# A nanobody against a Bacteroidota CRP-type cAMP-binding domain

A tyrosine in a loop of the target sits at the heart of this site, where the starting nanobody's CDR3 meets it through both backbone and side chains. The target is a Bacteroidota protein containing a CRP-type cAMP-binding domain. All structures and outcomes here are computed, and no affinity has been measured.

Target sequence: MSAFRNFIESYVRLPDEEWKVIADVLTPVEYKRNEIILQAGEVCRFFGFLEKGLLRYFVEHDGSEVTKFFTVAPYCFTSAYSFRNQVPATESIQALEHSVVYTISLKNADLLLELKHWAVFTRKFTQEVQYQTEQLMMEAKTTPATERYKLLMENYPGIIQRIPLKHLSGFLGIAPQSLSRIRKNYIRDLRK

Starting nanobody: QVKLEESGGGSVQAGGSLRLSCAASGHTSRFRYAGWFRQVPGKEREGVARIKIGDGSTWYADSVRDRFTISQDNAKNTVYLQMNSLKLEDTAIYYCTLSPGANEGVIGLQIVWGQGTQVTVSS

A model of the two together, with the target as the first chain:
Amino acid sequence: MSAFRNFIESYVRLPDEEWKVIADVLTPVEYKRNEIILQAGEVCRFFGFLEKGLLRYFVEHDGSEVTKFFTVAPYCFTSAYSFRNQVPATESIQALEHSVVYTISLKNADLLLELKHWAVFTRKFTQEVQYQTEQLMMEAKTTPATERYKLLMENYPGIIQRIPLKHLSGFLGIAPQSLSRIRKNYIRDLRK
Amino acid sequence: QVKLEESGGGSVQAGGSLRLSCAASGHTSRFRYAGWFRQVPGKEREGVARIKIGDGSTWYADSVRDRFTISQDNAKNTVYLQMNSLKLEDTAIYYCTLSPGANEGVIGLQIVWGQGTQVTVSS
């Protein structure tokens, strides 16, 4: 609960009276490891805060799963186009470990937009997500999988080990066997 | 490439002060935030302070609020952490960061970490 307030306050100082309104509309939900939070084709009816755990977003393409990205607590999550427009989602969201979440319904999210500081938070957070998505896209287009793996290990110490190999290889766009070789070479090169 | 060099760590008695510095070199315009994390061996890194490059808005962990102050000198590409009223639990390796966002919850982004500087607080 307080982790969500701290997350919001990364973007804007939040008056206690607004926090009380926000806290009153949070619904706690837990997901087991590997549980599907949102299945592609369903309408996303929540804006979520991940207090504990690790998630992936993925799509099916030609009979295979392609991981779009991962998010690790603390962070907000939703299927934005589906949630905003109330249309079927084009992506799935899955818990990769036991996860503790707080959800806000669309109705309550719309009511919260009348709060001055909540509105500032949502604008700033959405703008940051757009920028981050552009950066992820550019890394995927410009950086070989070997270098992307090195950067992940360097930039997210202790977190990459929490991700199953098959989903990490899907994120990097390579076969699991290829990722195994890259990982072996990375460990060998550290010893030089 | 962007590199971060921390300085100012060391040993100090409880109640004392230290000032950490983090000098950035290379092309830094893609980053929106500078900050400090700390890590006790065997534990996860935790955020300590963050400053938004440009407007100077700050964030602090509850455990250091009112004792630590983050600031920046954009002309020198340097970020500072003034640590006052130090406690035993502030003992850690302190890492400087540059980040594209206010948090690190999206995996795969280009975040730069310094090598770390040891801060040791003794009674």

Numbering is sequential along each chain, with no antibody scheme. The tyrosine is target Y156, flanked by a strand carrying F70 and V72 and a helix running through E128, Q132 and E139. Each mutant is made from the running best and compared with it.

## CDR3 and CDR1 along the helix and strand

Should the binder carry G101S, its predicted affinity for the target holds steady. This CDR3 glycine only grazes target E128 and Q132, whereas serine packs against both and hydrogen-bonds to them. Exposed polar groups already bond with water, which may explain the lack of benefit. The starting design stays the running best.

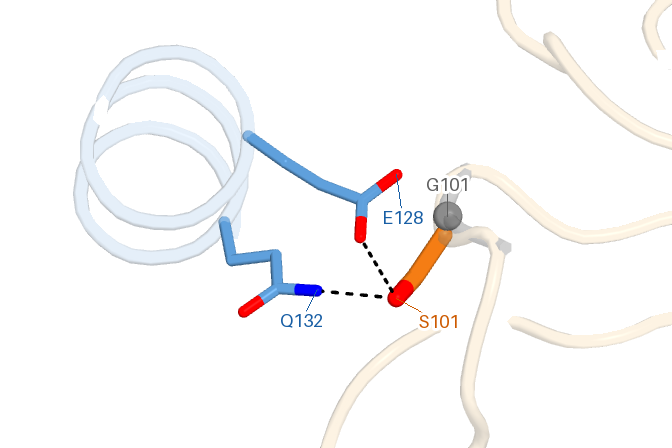
G101S beside target E128 and Q132, with the old side chain gray, the new one orange and target residues blue. The close-ups each come from a single predicted structure, whose polar contacts are dashed; the discussion ignores those that don't recur across predictions.

Predicted binding after I107V remains comparable. In CDR3, I107 pairs its backbone with target F70 and packs against F70, V72, Y156 and I159. Valine loses V72 and I159 but keeps the rest, so a smaller hydrophobic side chain seems sufficient. It is not adopted.

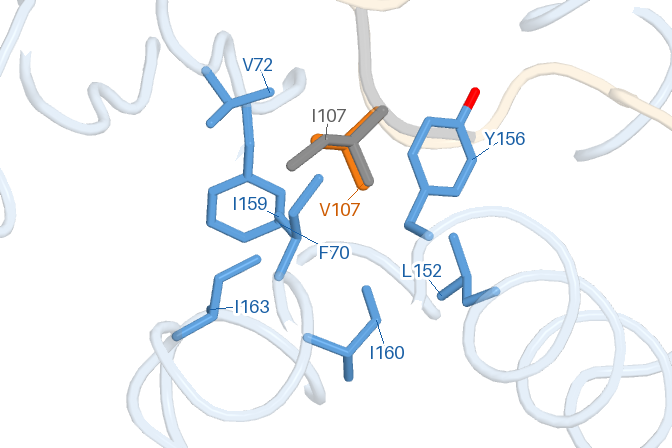
I107V among target F70, V72, Y156 and I159.

Next is L109M, and the predicted verdict is neutral. This CDR3 leucine lies against target Q132 and L136, with its backbone bonded to N155 and Y156. Methionine preserves all this and reaches Q135, while binder I111 loses its packing on target N155. Leucine stays.

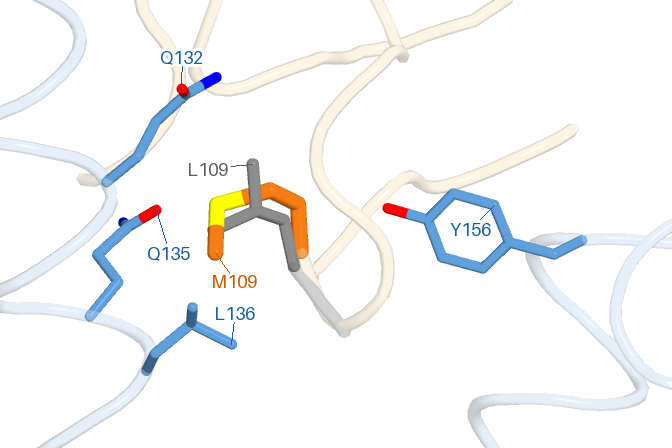
L109M near target Q132, Q135, L136 and Y156.

With R30G installed, the binder is predicted to be equivalent. R30, in CDR1, hydrogen-bonds to target Y131 through its backbone, while glycine only brushes Y131 and Q135. That bond appears dispensable, and the running best is unchanged.

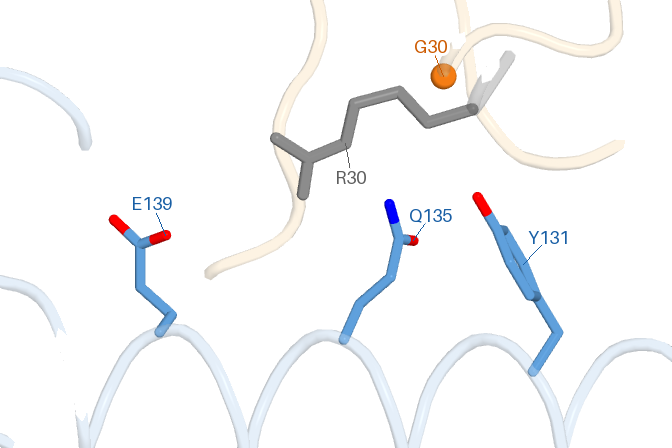
R30G near target Y131, Q135 and E139.

Should Y33F/N103T/G105L be made, predicted recognition of the target deteriorates sharply, and the mutant is dropped. No reliable pose emerges. Beforehand, CDR1's Y33 only skims target E128, but in CDR3, N103 packs against target F7 and Y75 and bonds to Y11, and G105 makes backbone bonds to T71 and V72. Branched side chains may fit this stretch poorly, though no replacement can be blamed individually.

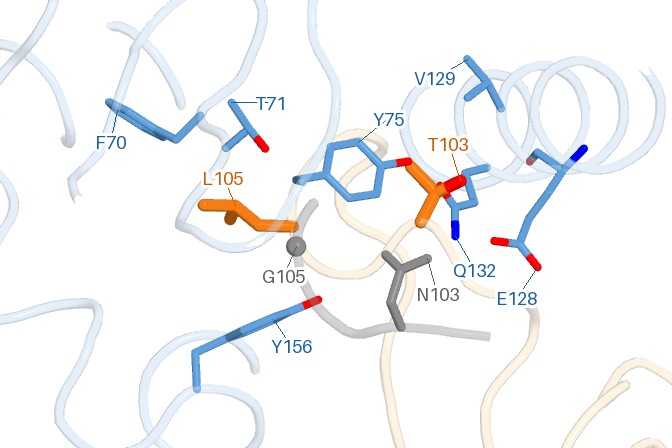
G105L and N103T laid onto the earlier pose, near target F70, T71, Y75 and Y156.

Relative to the running best, W59G/P100A/G101D makes a poorer predicted binder and is set aside. CDR2 loses W59's packing against target S10, and CDR3 trades P100's contact with Q135 for faint touches on E128 and Y131. D101 bonds to target Q132 but brings a negative charge close to E128. Lost packing and repulsion could both contribute.

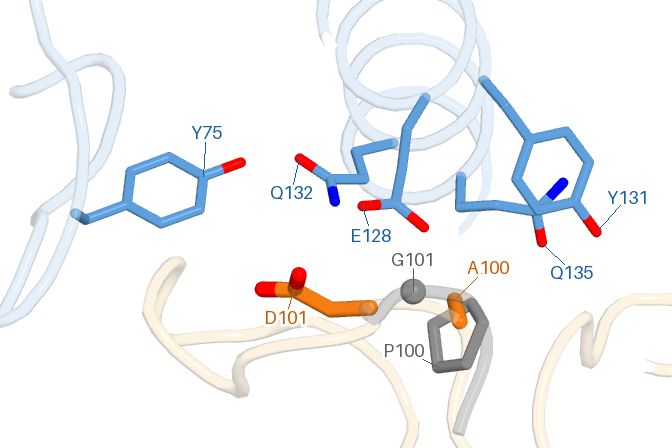
G101D and P100A near target E128, Y131, Q132 and Q135.

## CDR3 from the helix end to the loop

Should the binder carry Q110R, its predicted affinity rises. The CDR3 glutamine hardly reaches target E139, L151 and N155. Arginine, longer and positively charged, packs against E139 and forms a salt bridge with it, the likely source of the gain. This mutant becomes the running best.

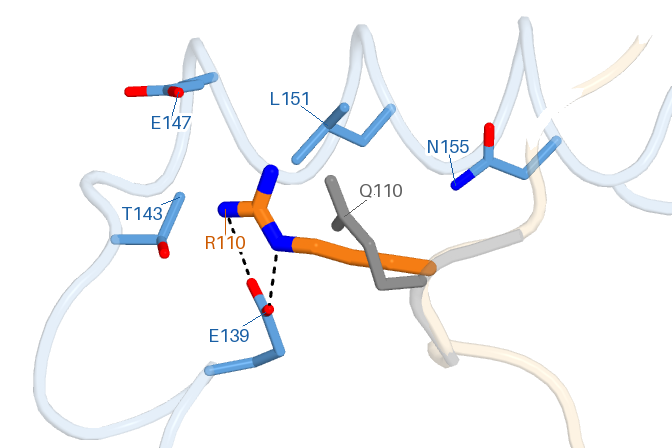
Q110R near target E139, L151 and N155.

Predicted binding after I107D deteriorates severely, leaving no dependable pose. Aspartate would put a charge where isoleucine nestles among target F70, V72, Y156 and I159. Since valine is tolerated, the cost of burying that charge is a likelier cause than size alone. Isoleucine stays.

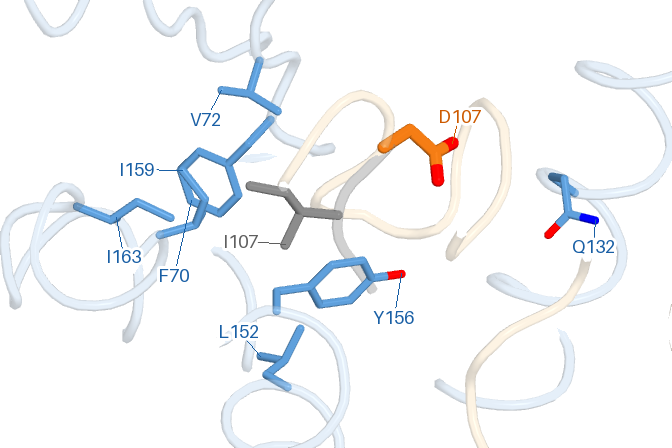
I107D among target F70, V72, Y156 and I159.

Next is G101S, now alongside R110, and the predicted verdict is neutral. Serine again turns glancing contacts with target E128 and Q132 into hydrogen bonds, and binder V106 gains packing against Q132. These additions seem to be worth little, and serine is not kept.

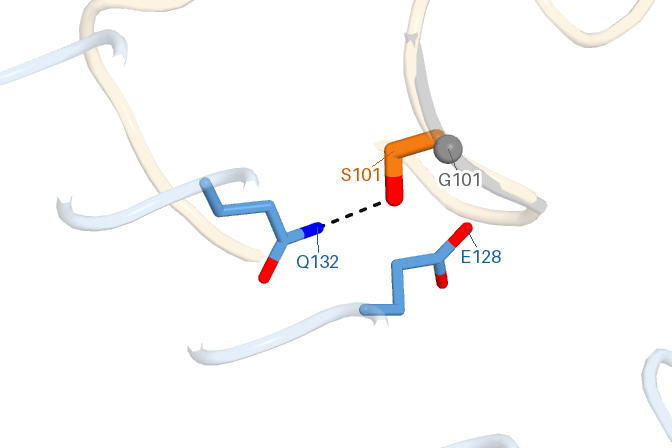
G101S beside target E128 and Q132.

With G108K installed, the binder is predicted to be far inferior. Lysine retains this CDR3 glycine's backbone bond to target Y156, adds one to N155 and packs against Q132. However, binder I107 loses its backbone pairing with target F70, V106 leaves L136, and CDR2's R50 loses its bond to S10. Making room for the long side chain probably displaces the loop, so glycine remains.

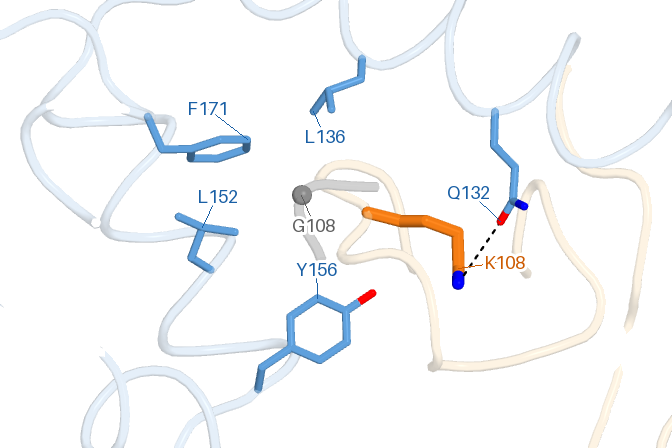
G108K near target Q132, L136, L152 and Y156.

## CDR1 and the strand-facing stretch of CDR3

Should Y33F be made, predicted recognition continues unaltered. Either CDR1 ring merely skims target E128, so the hydroxyl appears unimportant. This suggests that the loss with Y33F/N103T/G105L comes from its CDR3 replacements. Tyrosine is retained.

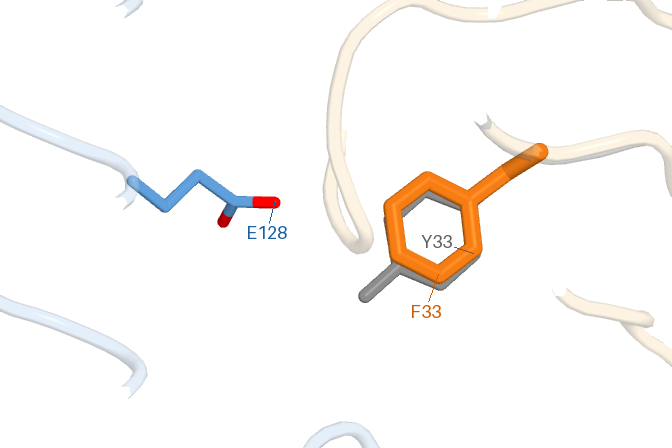
Y33F beside target E128.

Relative to the running best, G105F makes a poorer predicted binder and is discarded. The ring packs against target V72, A73 and P74, but glycine's backbone bond to V72 disappears, as does the pairing of binder I107 with target F70. The added hydrophobic contact apparently cannot pay for prying CDR3 off the strand.

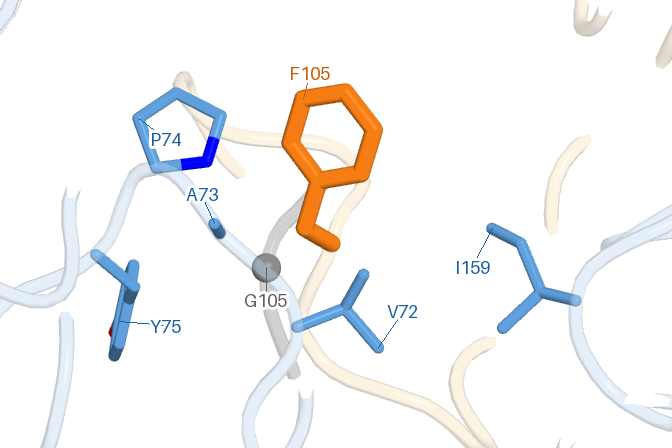
G105F against target V72, A73 and P74.

Should the binder carry E104F, its predicted affinity rises. At this CDR3 position, glutamate and phenylalanine alike make only marginal contact with target V72 and Y156, so the contacts do not explain the gain. Removing a charge or altering the loop's preferred shape might matter. F104 joins R110 in the running best.

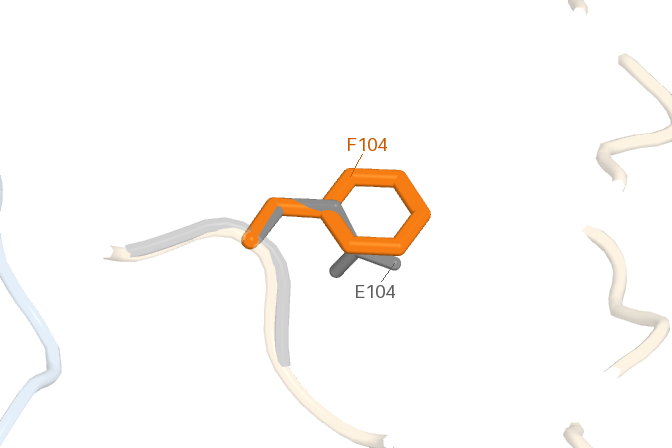
E104F, with no target residue close enough to be drawn.

## The wider face across the CDRs

Predicted binding after R30V/W59Y/I107T deteriorates greatly, with no trustworthy pose, and the mutant is dropped. In the running best, binder R30 bonds to target Y131 and forms a salt bridge with E139, while W59 bonds to the backbone of N6 and rests on S10. Threonine at 107 would bring a hydroxyl into the hydrophobic patch around target F70. That fits the aspartate result, but the other replacements may share responsibility.

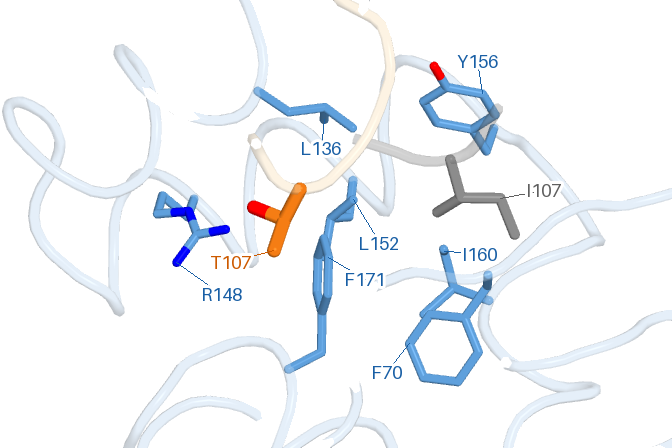
I107T laid onto the earlier pose, near target F70, L152 and Y156.

Next is G54L/N103F/I111T, and the predicted verdict is a large loss. CDR2 position 54 has no stable target contact with either residue. In CDR3, F103 extends its packing to target S10 and P74 but gives up asparagine's hydrogen bond to Y11, while T111 keeps N155 and loses Y156. Either loss could matter, and none of the replacements is kept.

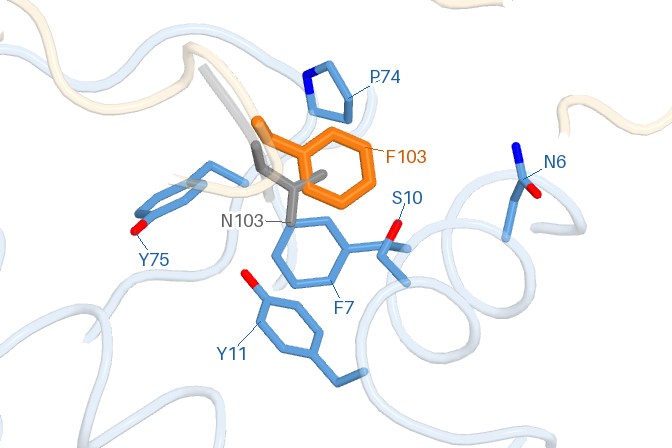
N103F among target F7, S10, Y11, P74 and Y75.

With G101L/V106I/L109Q installed, the binder is predicted to be superior. L101 packs against target E128, Y131 and Q132, where glycine makes almost no contact. I106 keeps target Y75 and its backbone bond to Y156, exchanging L136 for V129 and Q132. Q109 gives up leucine's packing but holds the backbone bonds to N155 and Y156. Elsewhere, binder W59, Y60 and D62 gain contacts with target N6, while R30 and R50 lose hydrogen bonds. Fuller packing along the helix is a plausible cause, though no replacement is tested alone. All are carried forward.

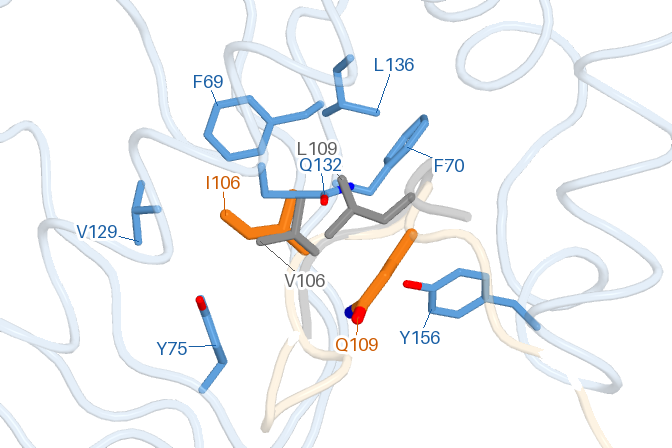
V106I and L109Q near target Y75, V129, Q132, L136 and Y156.

## The complete interface

The best design overall carries G101L/E104F/V106I/L109Q/Q110R. It is predicted to bind far better than the starting nanobody, with a confidently modelled interface.

Final nanobody: QVKLEESGGGSVQAGGSLRLSCAASGHTSRFRYAGWFRQVPGKEREGVARIKIGDGSTWYADSVRDRFTISQDNAKNTVYLQMNSLKLEDTAIYYCTLSPLANFGIIGQRIVWGQGTQVTVSS

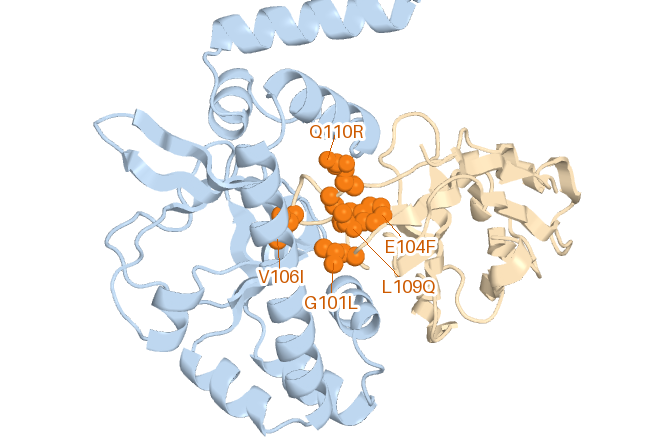
The final complex, with the target pale blue, the binder pale orange and side chains that differ from the start as orange spheres.

## What this target wants

The predictions favor a CDR3 whose backbone lies close to the target, with binder positions 105 and 107 paired to V72 and F70, and 106, 108 and 109 bonded to Y156. That fit is best served by glycine at 105 and 108 and by hydrophobic isoleucine or valine at 107.

Around this core, they favor arginine at 110 for target E139 and, for unclear reasons, phenylalanine at 104. L101 and I106 along the helix are supported only as a set with Q109. Binder N103, W59 and I111 are worth keeping for their contacts with target Y11, S10 and Y156 respectively, although each is replaced only in combination.

The predictions argue against bulk at 105 or 108, a buried charge at 107 and, less certainly, a hydroxyl at 107 or an acid at 101 beside target E128. Extra contacts bring no predicted benefit here when they cost the backbone pairing with the target's strand.